Target, a STAS/SEC14 domain-containing protein from Maricaulis: MEGVDMRIHGSVLEIRTEGERTHANGSSAANTFESFLLAMDPPGVLFDIRGAHYVFSDLEWQERARSLARMCQGRLMTVVDREDQSEQTRAVLDIHTERGGRGRAFRSRAKALEWMRDMLAQA

Starting minibinder: MKIGGKSVWFSFEELKAVKDTGEELFNEFVEILKKSDFDIDDGAISEETAEKLEAILKKVEEMQ

Here is the predicted structure of the unmutated complex.
């Protein structure tokens, strides 16, 4: 609905964001996501941000990226993005991989899920 | 809750409502999702599982 949906794929929790996303409306969504993430404890998380337009300052985005990386620590992470979102994606994935996590960006949701399936099967 | 092909979508409003109900219904909802046998590529959900999830969502709406 209004910019965030959750979908379940066995071992992967998928979060899809759409529309205009502000720091304020994103904080409520992040709180809800964190509650489900911690309770479900999935080995993999996919963020599909292709439908979103983030109205964040650079500092706000960095803060959100740190929060997302913290919540996903120890989990496989993918981001499905558009080319014009590559800096936003890199901010999250750089922190995640710096903390020892495995993550990757894709333009295709199907390829992201396929990669996650392969990676999770190796564990 | 929307069932699209072989997957289940939950809106933010549904998820927030479940989160805000308190621990009992939230934990029940999460346990149903964790025990569901979804294929990562398929995401199929049984009719029984869908009915259980919908029942919880209805209880949550009534509490709001």
């Amino acid at each position: 609905m209004e910019g965030v949906d959750m979908r379940i794929h066995g071992s992967v929790l998928e979060i899809r964001t759409e529309g205009e996303r502000t720091h304020a409306n994103g904080s409520s969504a992040a709180n809800t996501f964190e509650s489900f993430l911690l309770a479900m404890d999935p080995p993999g998380v996919l963020f599909d941000i292709r439908g979103a337009h983030y109205v964040f300052s650079d500092l706000e985005w960095q803060e959100r990226a740190r929060s997302l990386a913290r919540m996903c620590q120890g989990r496989l992470m993918t981001v499905v993005d558009r080319e014009d979102q590559s800096e936003q994606t890199r901010a999250v994935l750089d922190i995640h991989t710096e903390r020892g996590g495995r993550g990757r960006a894709f333009r295709s949701r199907a390829k992201a899920l396929e990669w996650m399936r392969d990676m999770l099967a190796q564990a | 809750m929307k069932i699209g092909g072989k997957s289940v979508w939950f809106s933010f409003e549904e998820l927030k409502a479940v989160k805000d109900t308190g621990e009992e219904l939230f934990n029940e909802f999460v346990e149903i999702l964790k025990k569901s046998d979804f294929d990562i590529d398929d995401g199929a959900i049984s009719e029984e599982t869908a009915e259980k999830l919908e029942a919880i969502l209805k209880k949550v709406e009534e509490m709001q």

All structures and binding changes here are a model's predictions, not measurements.

## Variant 1

Applied to the starting binder, I40F is predicted to be binding-neutral. This loop residue keeps its contacts with target H9, V12 and R117, and the ring also reaches L113. However, its backbone hydrogen bond to H9 goes, as does binder L33's contact with target I8, perhaps cancelling any gain. The starting binder remains the best design so far.

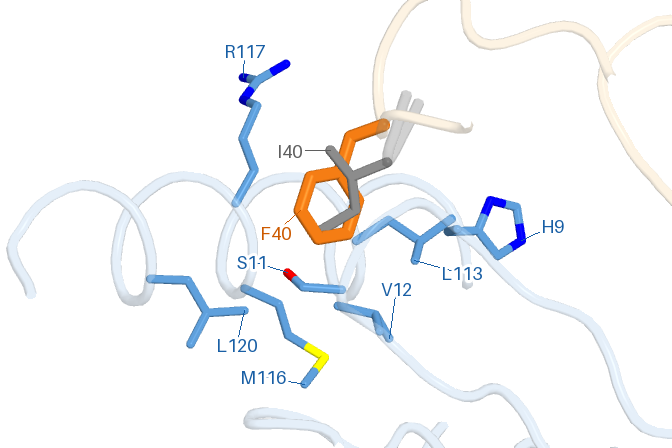
I40F near target H9, V12, L113 and R117, with the old side chain gray, the new one orange and target residues blue. Throughout, dashed lines are the polar contacts of just the one model drawn; the text follows the consensus of the predictions, so the two can differ.

## Variant 2

Next is G4S/L15I/K16S/V30Y, predicted to bind far more weakly than the best design so far. The model cannot place it reliably. Binder L15 and V30 had both rested against target F36, so reshaping them may spoil a hydrophobic fit, though no swap is isolated.

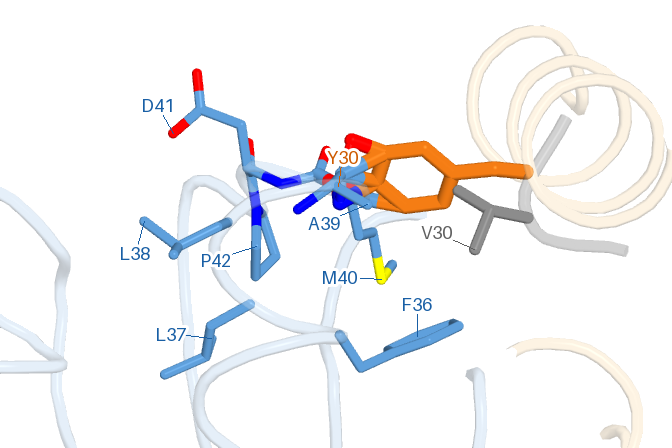
V30Y near target F36, A39 and M40.

## Variant 3

If we introduce F10H, we see looser predicted binding. This residue in the binder's second strand keeps its backbone hydrogen bond to target M6, and binder I40 even gains target L113. The contacts do not explain the loss; a more polar ring may suit the nonpolar surroundings less well.

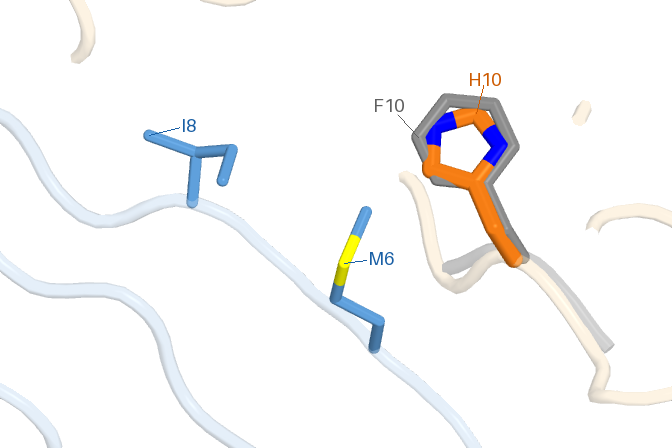
F10H beside target M6 and I8.

## Variant 4

What L15Y does to predicted binding is reduce it sharply, leaving no dependable pose. From the binder's first helix, the leucine had nestled against target M6 and F36. A longer, rigid ring with a hydroxyl probably fits poorly there.

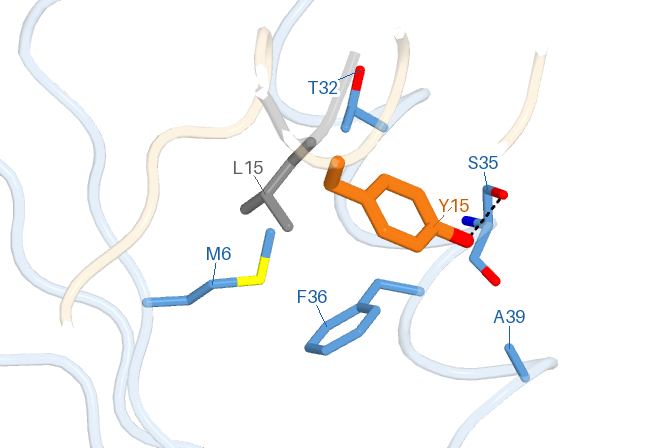
L15Y among target M6, T32 and F36.

## Variant 5

Applied to the best design so far, F38R is binding-neutral in the model and is not kept. The phenylalanine lay against target I8 and H9, whereas arginine only grazes G10 and S11. This loop's ring seems dispensable.

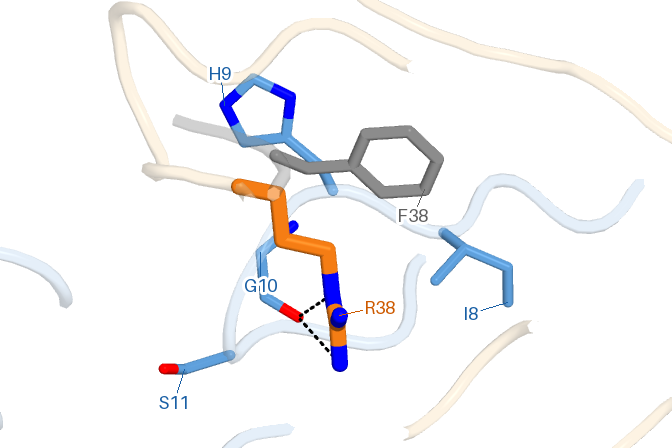
F38R near target I8, H9, G10 and S11.

## Variant 6

The S11Q binder is expected to bind much more weakly than the best design so far, and its placement is uncertain. The serine touches target M1, just where the binder's second strand gives way to a helix. This junction may lack room for a longer side chain.

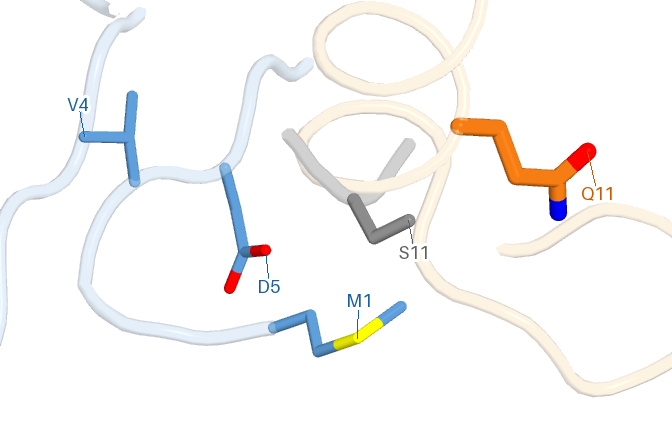
S11Q laid onto the earlier design's pose, near target M1, V4 and D5.

## Variant 7

With F10M/S11Q/L15M/F26V, predicted binding is far looser, with no reliable pose. The swaps alter binder residues that met target M1 and M6, and shrink the ring that covered target S35, F36 and A39. S11Q alone already causes a large loss, so the others cannot be judged.

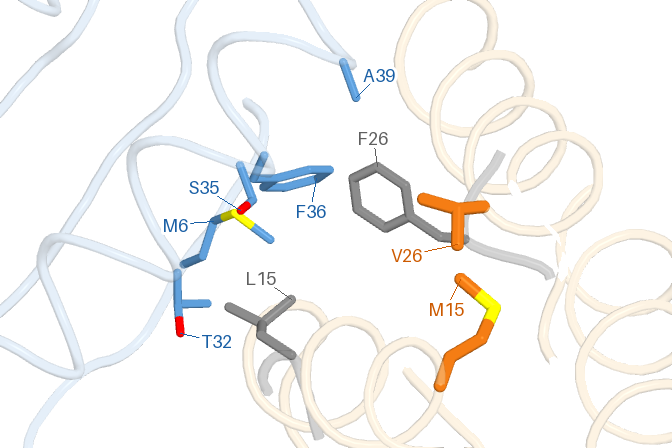
F26V and L15M near target M6, S35, F36 and A39.

## Variant 8

The modelled effect of V30L/I40N is to reduce binding. Binder L30 keeps target F36 and A39 but loses M40. Polar N40 gives up the backbone hydrogen bond to target H9 and the packing against H9, V12 and R117. Binder F26, K34 and F38 also shed contacts. Either swap could be responsible.

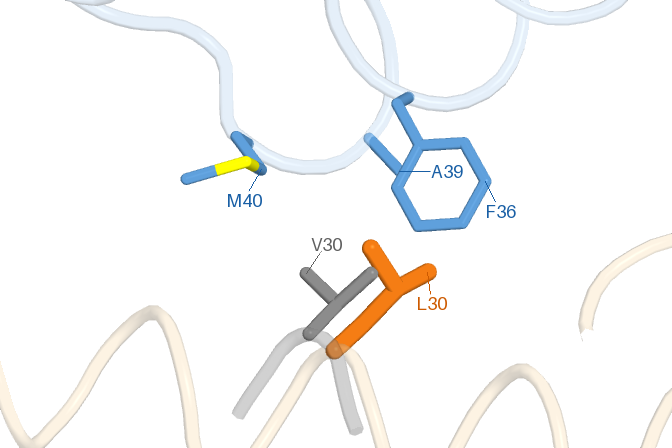
V30L beside target F36, A39 and M40.

## Variant 9

Applied to the best design so far, S11Y strongly disfavors predicted binding. The serine's contact with target M1 gives way to an unresolved pose. Glutamine and tyrosine differ chemically but both exceed serine in size, which suggests crowding.

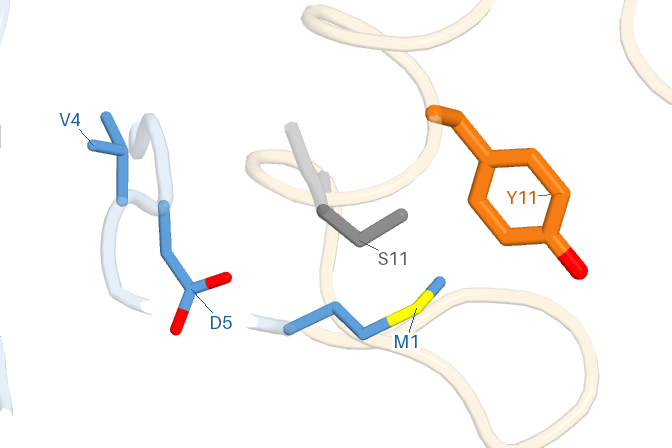
S11Y laid onto the earlier design's pose, near target M1, V4 and D5.

## Variant 10

The E23P binder is predicted to bind far more strongly and becomes the best design so far. Neither glutamate nor proline makes steady contact with the target. Elsewhere, binder F10 gains side-chain contact with target M6, F12 trades target S28 for D5 and I15, and F38 loses target H9. Position 23 opens the binder's second helix, where proline is well suited, so it may help by stiffening the fold.

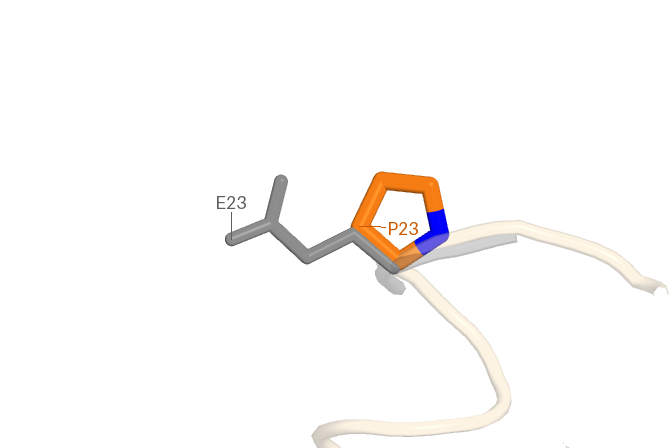
E23P, with no target residue close enough to be drawn.

## Variant 11

If we add F12M/E61R, predicted binding tightens, and both swaps are carried forward. Binder M12 keeps the backbone hydrogen bond to target V4 and contacts with V4, A29 and T32, exchanging D5, I15 and F33 for M1. Binder K16 now meets target T32. Flexible methionine may settle more easily here, but a contribution from position 61, off the interface in the third helix, cannot be excluded.

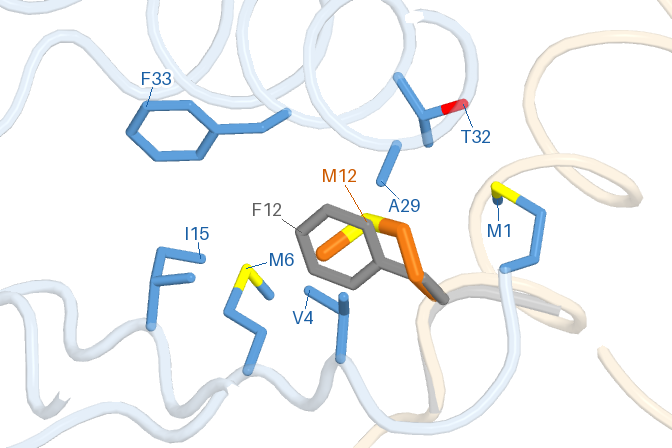
F12M among target M1, V4, A29 and T32.

## Variant 12

What F10Y/K19L/F26L/D41I does to computed binding is cut it substantially. Binder Y10 retains its contacts and L19 adds target T32 and F36, but L26 loses S35. Binder I41 touches target L113, E114 and R117, giving up aspartate's salt bridge to R117 and its backbone hydrogen bond to H9. Losing that charge pair is one plausible cause among several.

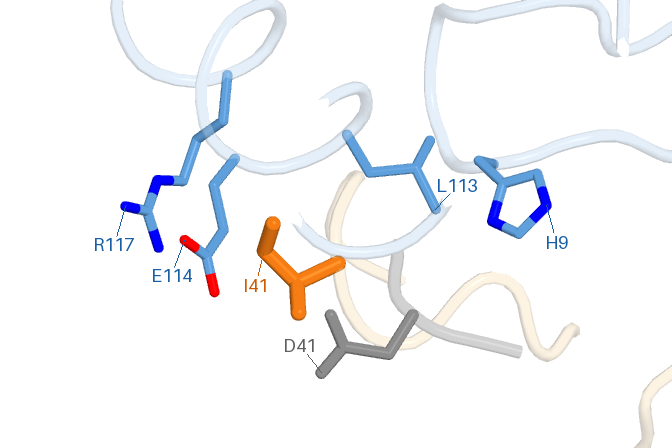
D41I near target H9, L113, E114 and R117.

## Variant 13

Applied to the best design so far, S7T/F10L/L33F/I40V heavily disfavors modelled binding. Binder T7 loses serine's hydrogen bond to target R7, L10 loses side-chain contact with M6, and F33 no longer meets F36. Binder V40 only skims the target, and neither it nor F38 keeps its backbone hydrogen bond. The damage is too widespread to assign to one swap.

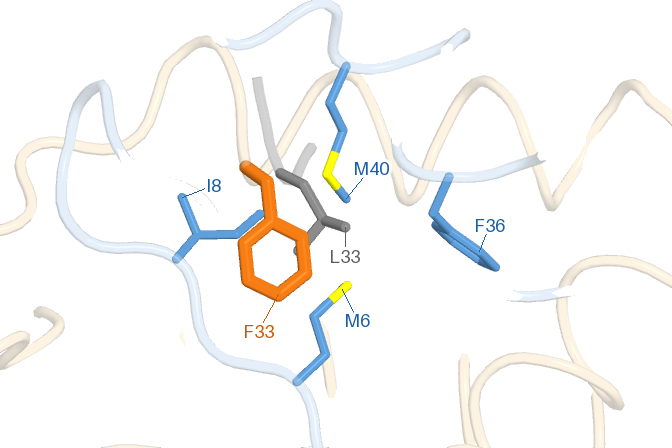
L33F among target M6, I8, F36 and M40.

## Variant 14

The K2R/I3R/K19V/I40F binder is predicted to bind more strongly and becomes the best design so far. In the binder's first strand, R2 forms a salt bridge with target D5 despite the like charge of target R16 nearby, while R3 makes no steady contact. Binder V19 adds target F36 to its contact with S35.

Binder F40 spreads over target H9, V12, L113 and R117. Unlike in variant 1, it keeps the backbone hydrogen bond to H9, although binder D41 loses its own. I40F alone was neutral earlier, so the gain may depend on the other swaps or the changed background.

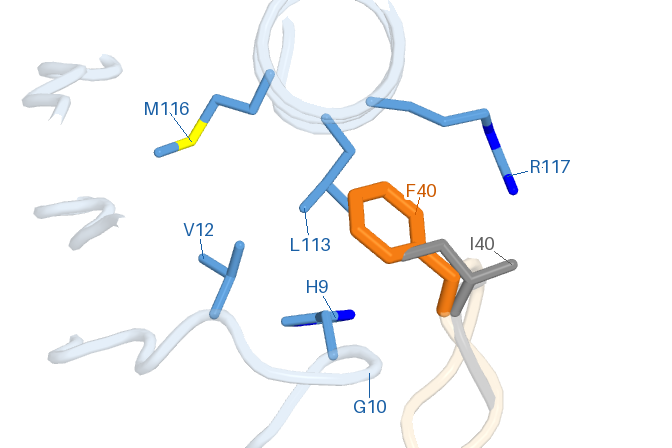
I40F beside target H9, V12, L113 and R117.

## Variant 15

If we introduce R2K/V19R/T49S/E51K, predicted binding holds steady, and the swaps are not kept. Binder K2 loses the salt bridge to target D5. Binder R19 trades target F36 for a hydrogen bond to S35, V30 picks up target M40, and positions 49 and 51 stay off the interface. Either these changes offset each other or the lost contacts matter little.

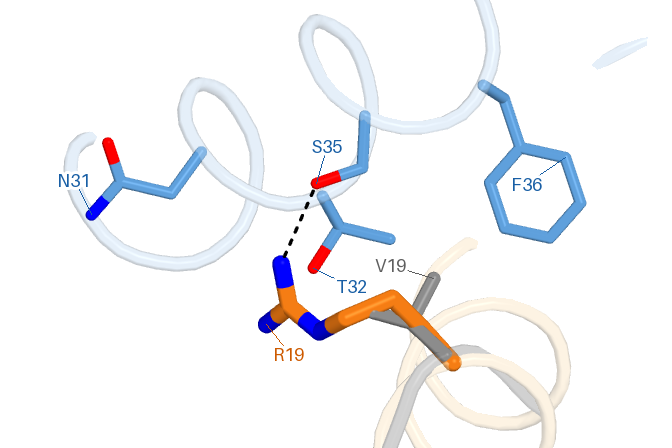
V19R near target T32, S35 and F36.

## Variant 16

What V18L does to predicted binding is essentially nothing, so valine stays. Though larger, leucine only brushes target F36, which valine met firmly. Binder D42 gains a backbone hydrogen bond to target R7 as binder S7 loses packing there. Extra bulk at the end of this hydrophobic contact seems to add nothing.

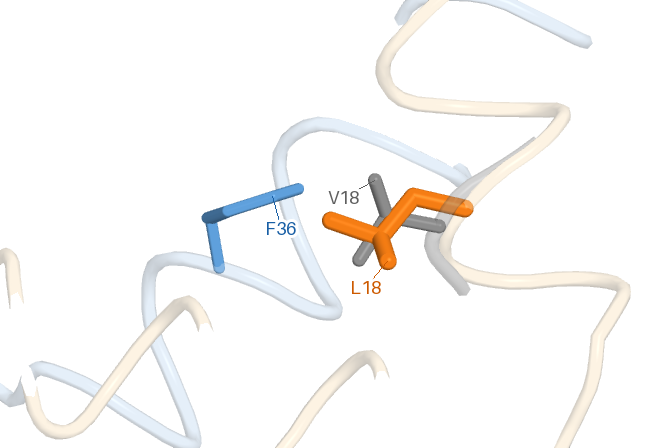
V18L beside target F36.

## Variant 17

Applied to the best design so far, T21I/G22S/D42T/E62A is computed to be binding-neutral and is set aside. Binder positions 21, 22 and 62 make no steady target contact before or after, and T42, like the aspartate, only grazes target H9. Binder V18 loses target F36, again with little apparent cost.

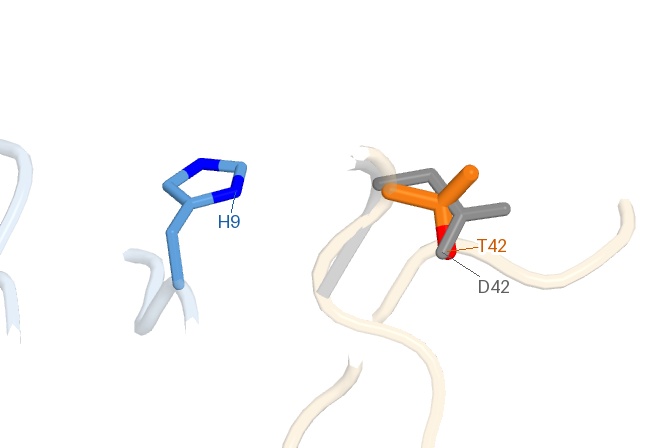
D42T near target H9.

## Variant 18

The R2L/K34R/F40M/D41L binder is expected to bind more weakly than the best design so far. Binder L2 and L41 forfeit the salt bridges to target D5 and R117, and R34 loses lysine's hydrogen bond to the backbone of target A39. Binder M40 keeps the ring's contacts and adds target M116. The lost polar pairings may outweigh that addition, though no swap is isolated.

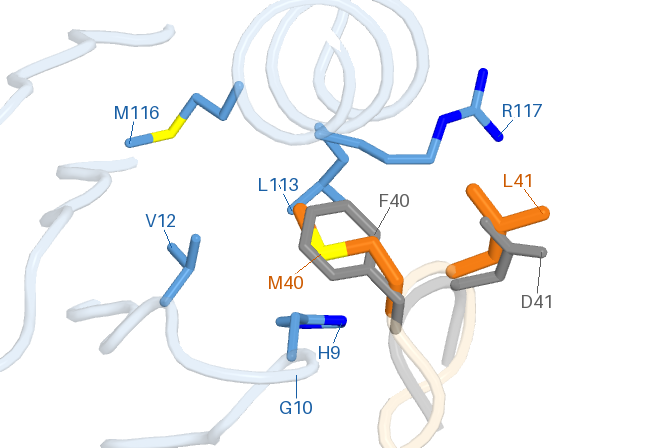
F40M and D41L near target H9, V12, L113, M116 and R117.

## What the predictions favor

The best design overall is variant 14. It carries K2R/I3R/F12M/K19V/E23P/I40F/E61R and is predicted to bind far better than the starting binder, with a confidently modelled interface.

Final sequence: MRRGGKSVWFSMEELKAVVDTGPELFNEFVEILKKSDFDFDDGAISEETAEKLEAILKKVREMQ

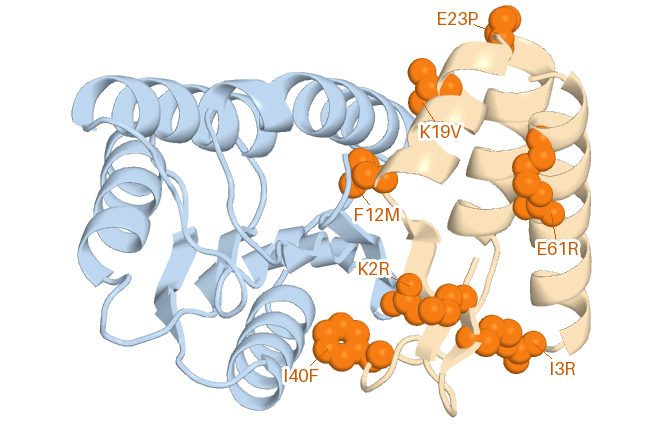
The final complex, with the target pale blue, the binder pale orange and side chains that differ from the start as orange spheres.

The predictions favor a binder that pairs with the target's strand edge, through backbone hydrogen bonds from binder F10 to target M6 and from binder M12 to target V4. Alongside, binder W9 lies across the target's strands and S7 hydrogen-bonds to target R7. Phenylalanine is preferred to histidine at binder position 10, and position 11 appears to need a small side chain.

Target F36 and its neighbors A39 and M40 call for nonpolar cover, supplied by binder L15, F26, F29, V30 and L33. Proline at binder position 23 gives the largest predicted gain without touching the target.

In the binder's loop, a sizeable hydrophobic residue at 40 suits target H9, V12 and L113, and D41 complements target R117. Every variant that replaces D41, or puts asparagine or valine at 40, fares worse, though always alongside other swaps. Binder positions 18 and 38 tolerate the swaps tried, and the salt bridge from binder R2 appears optional.

The clearest things to avoid, according to the predictions, are bulk at binder position 11, tyrosine at 15 and histidine at 10.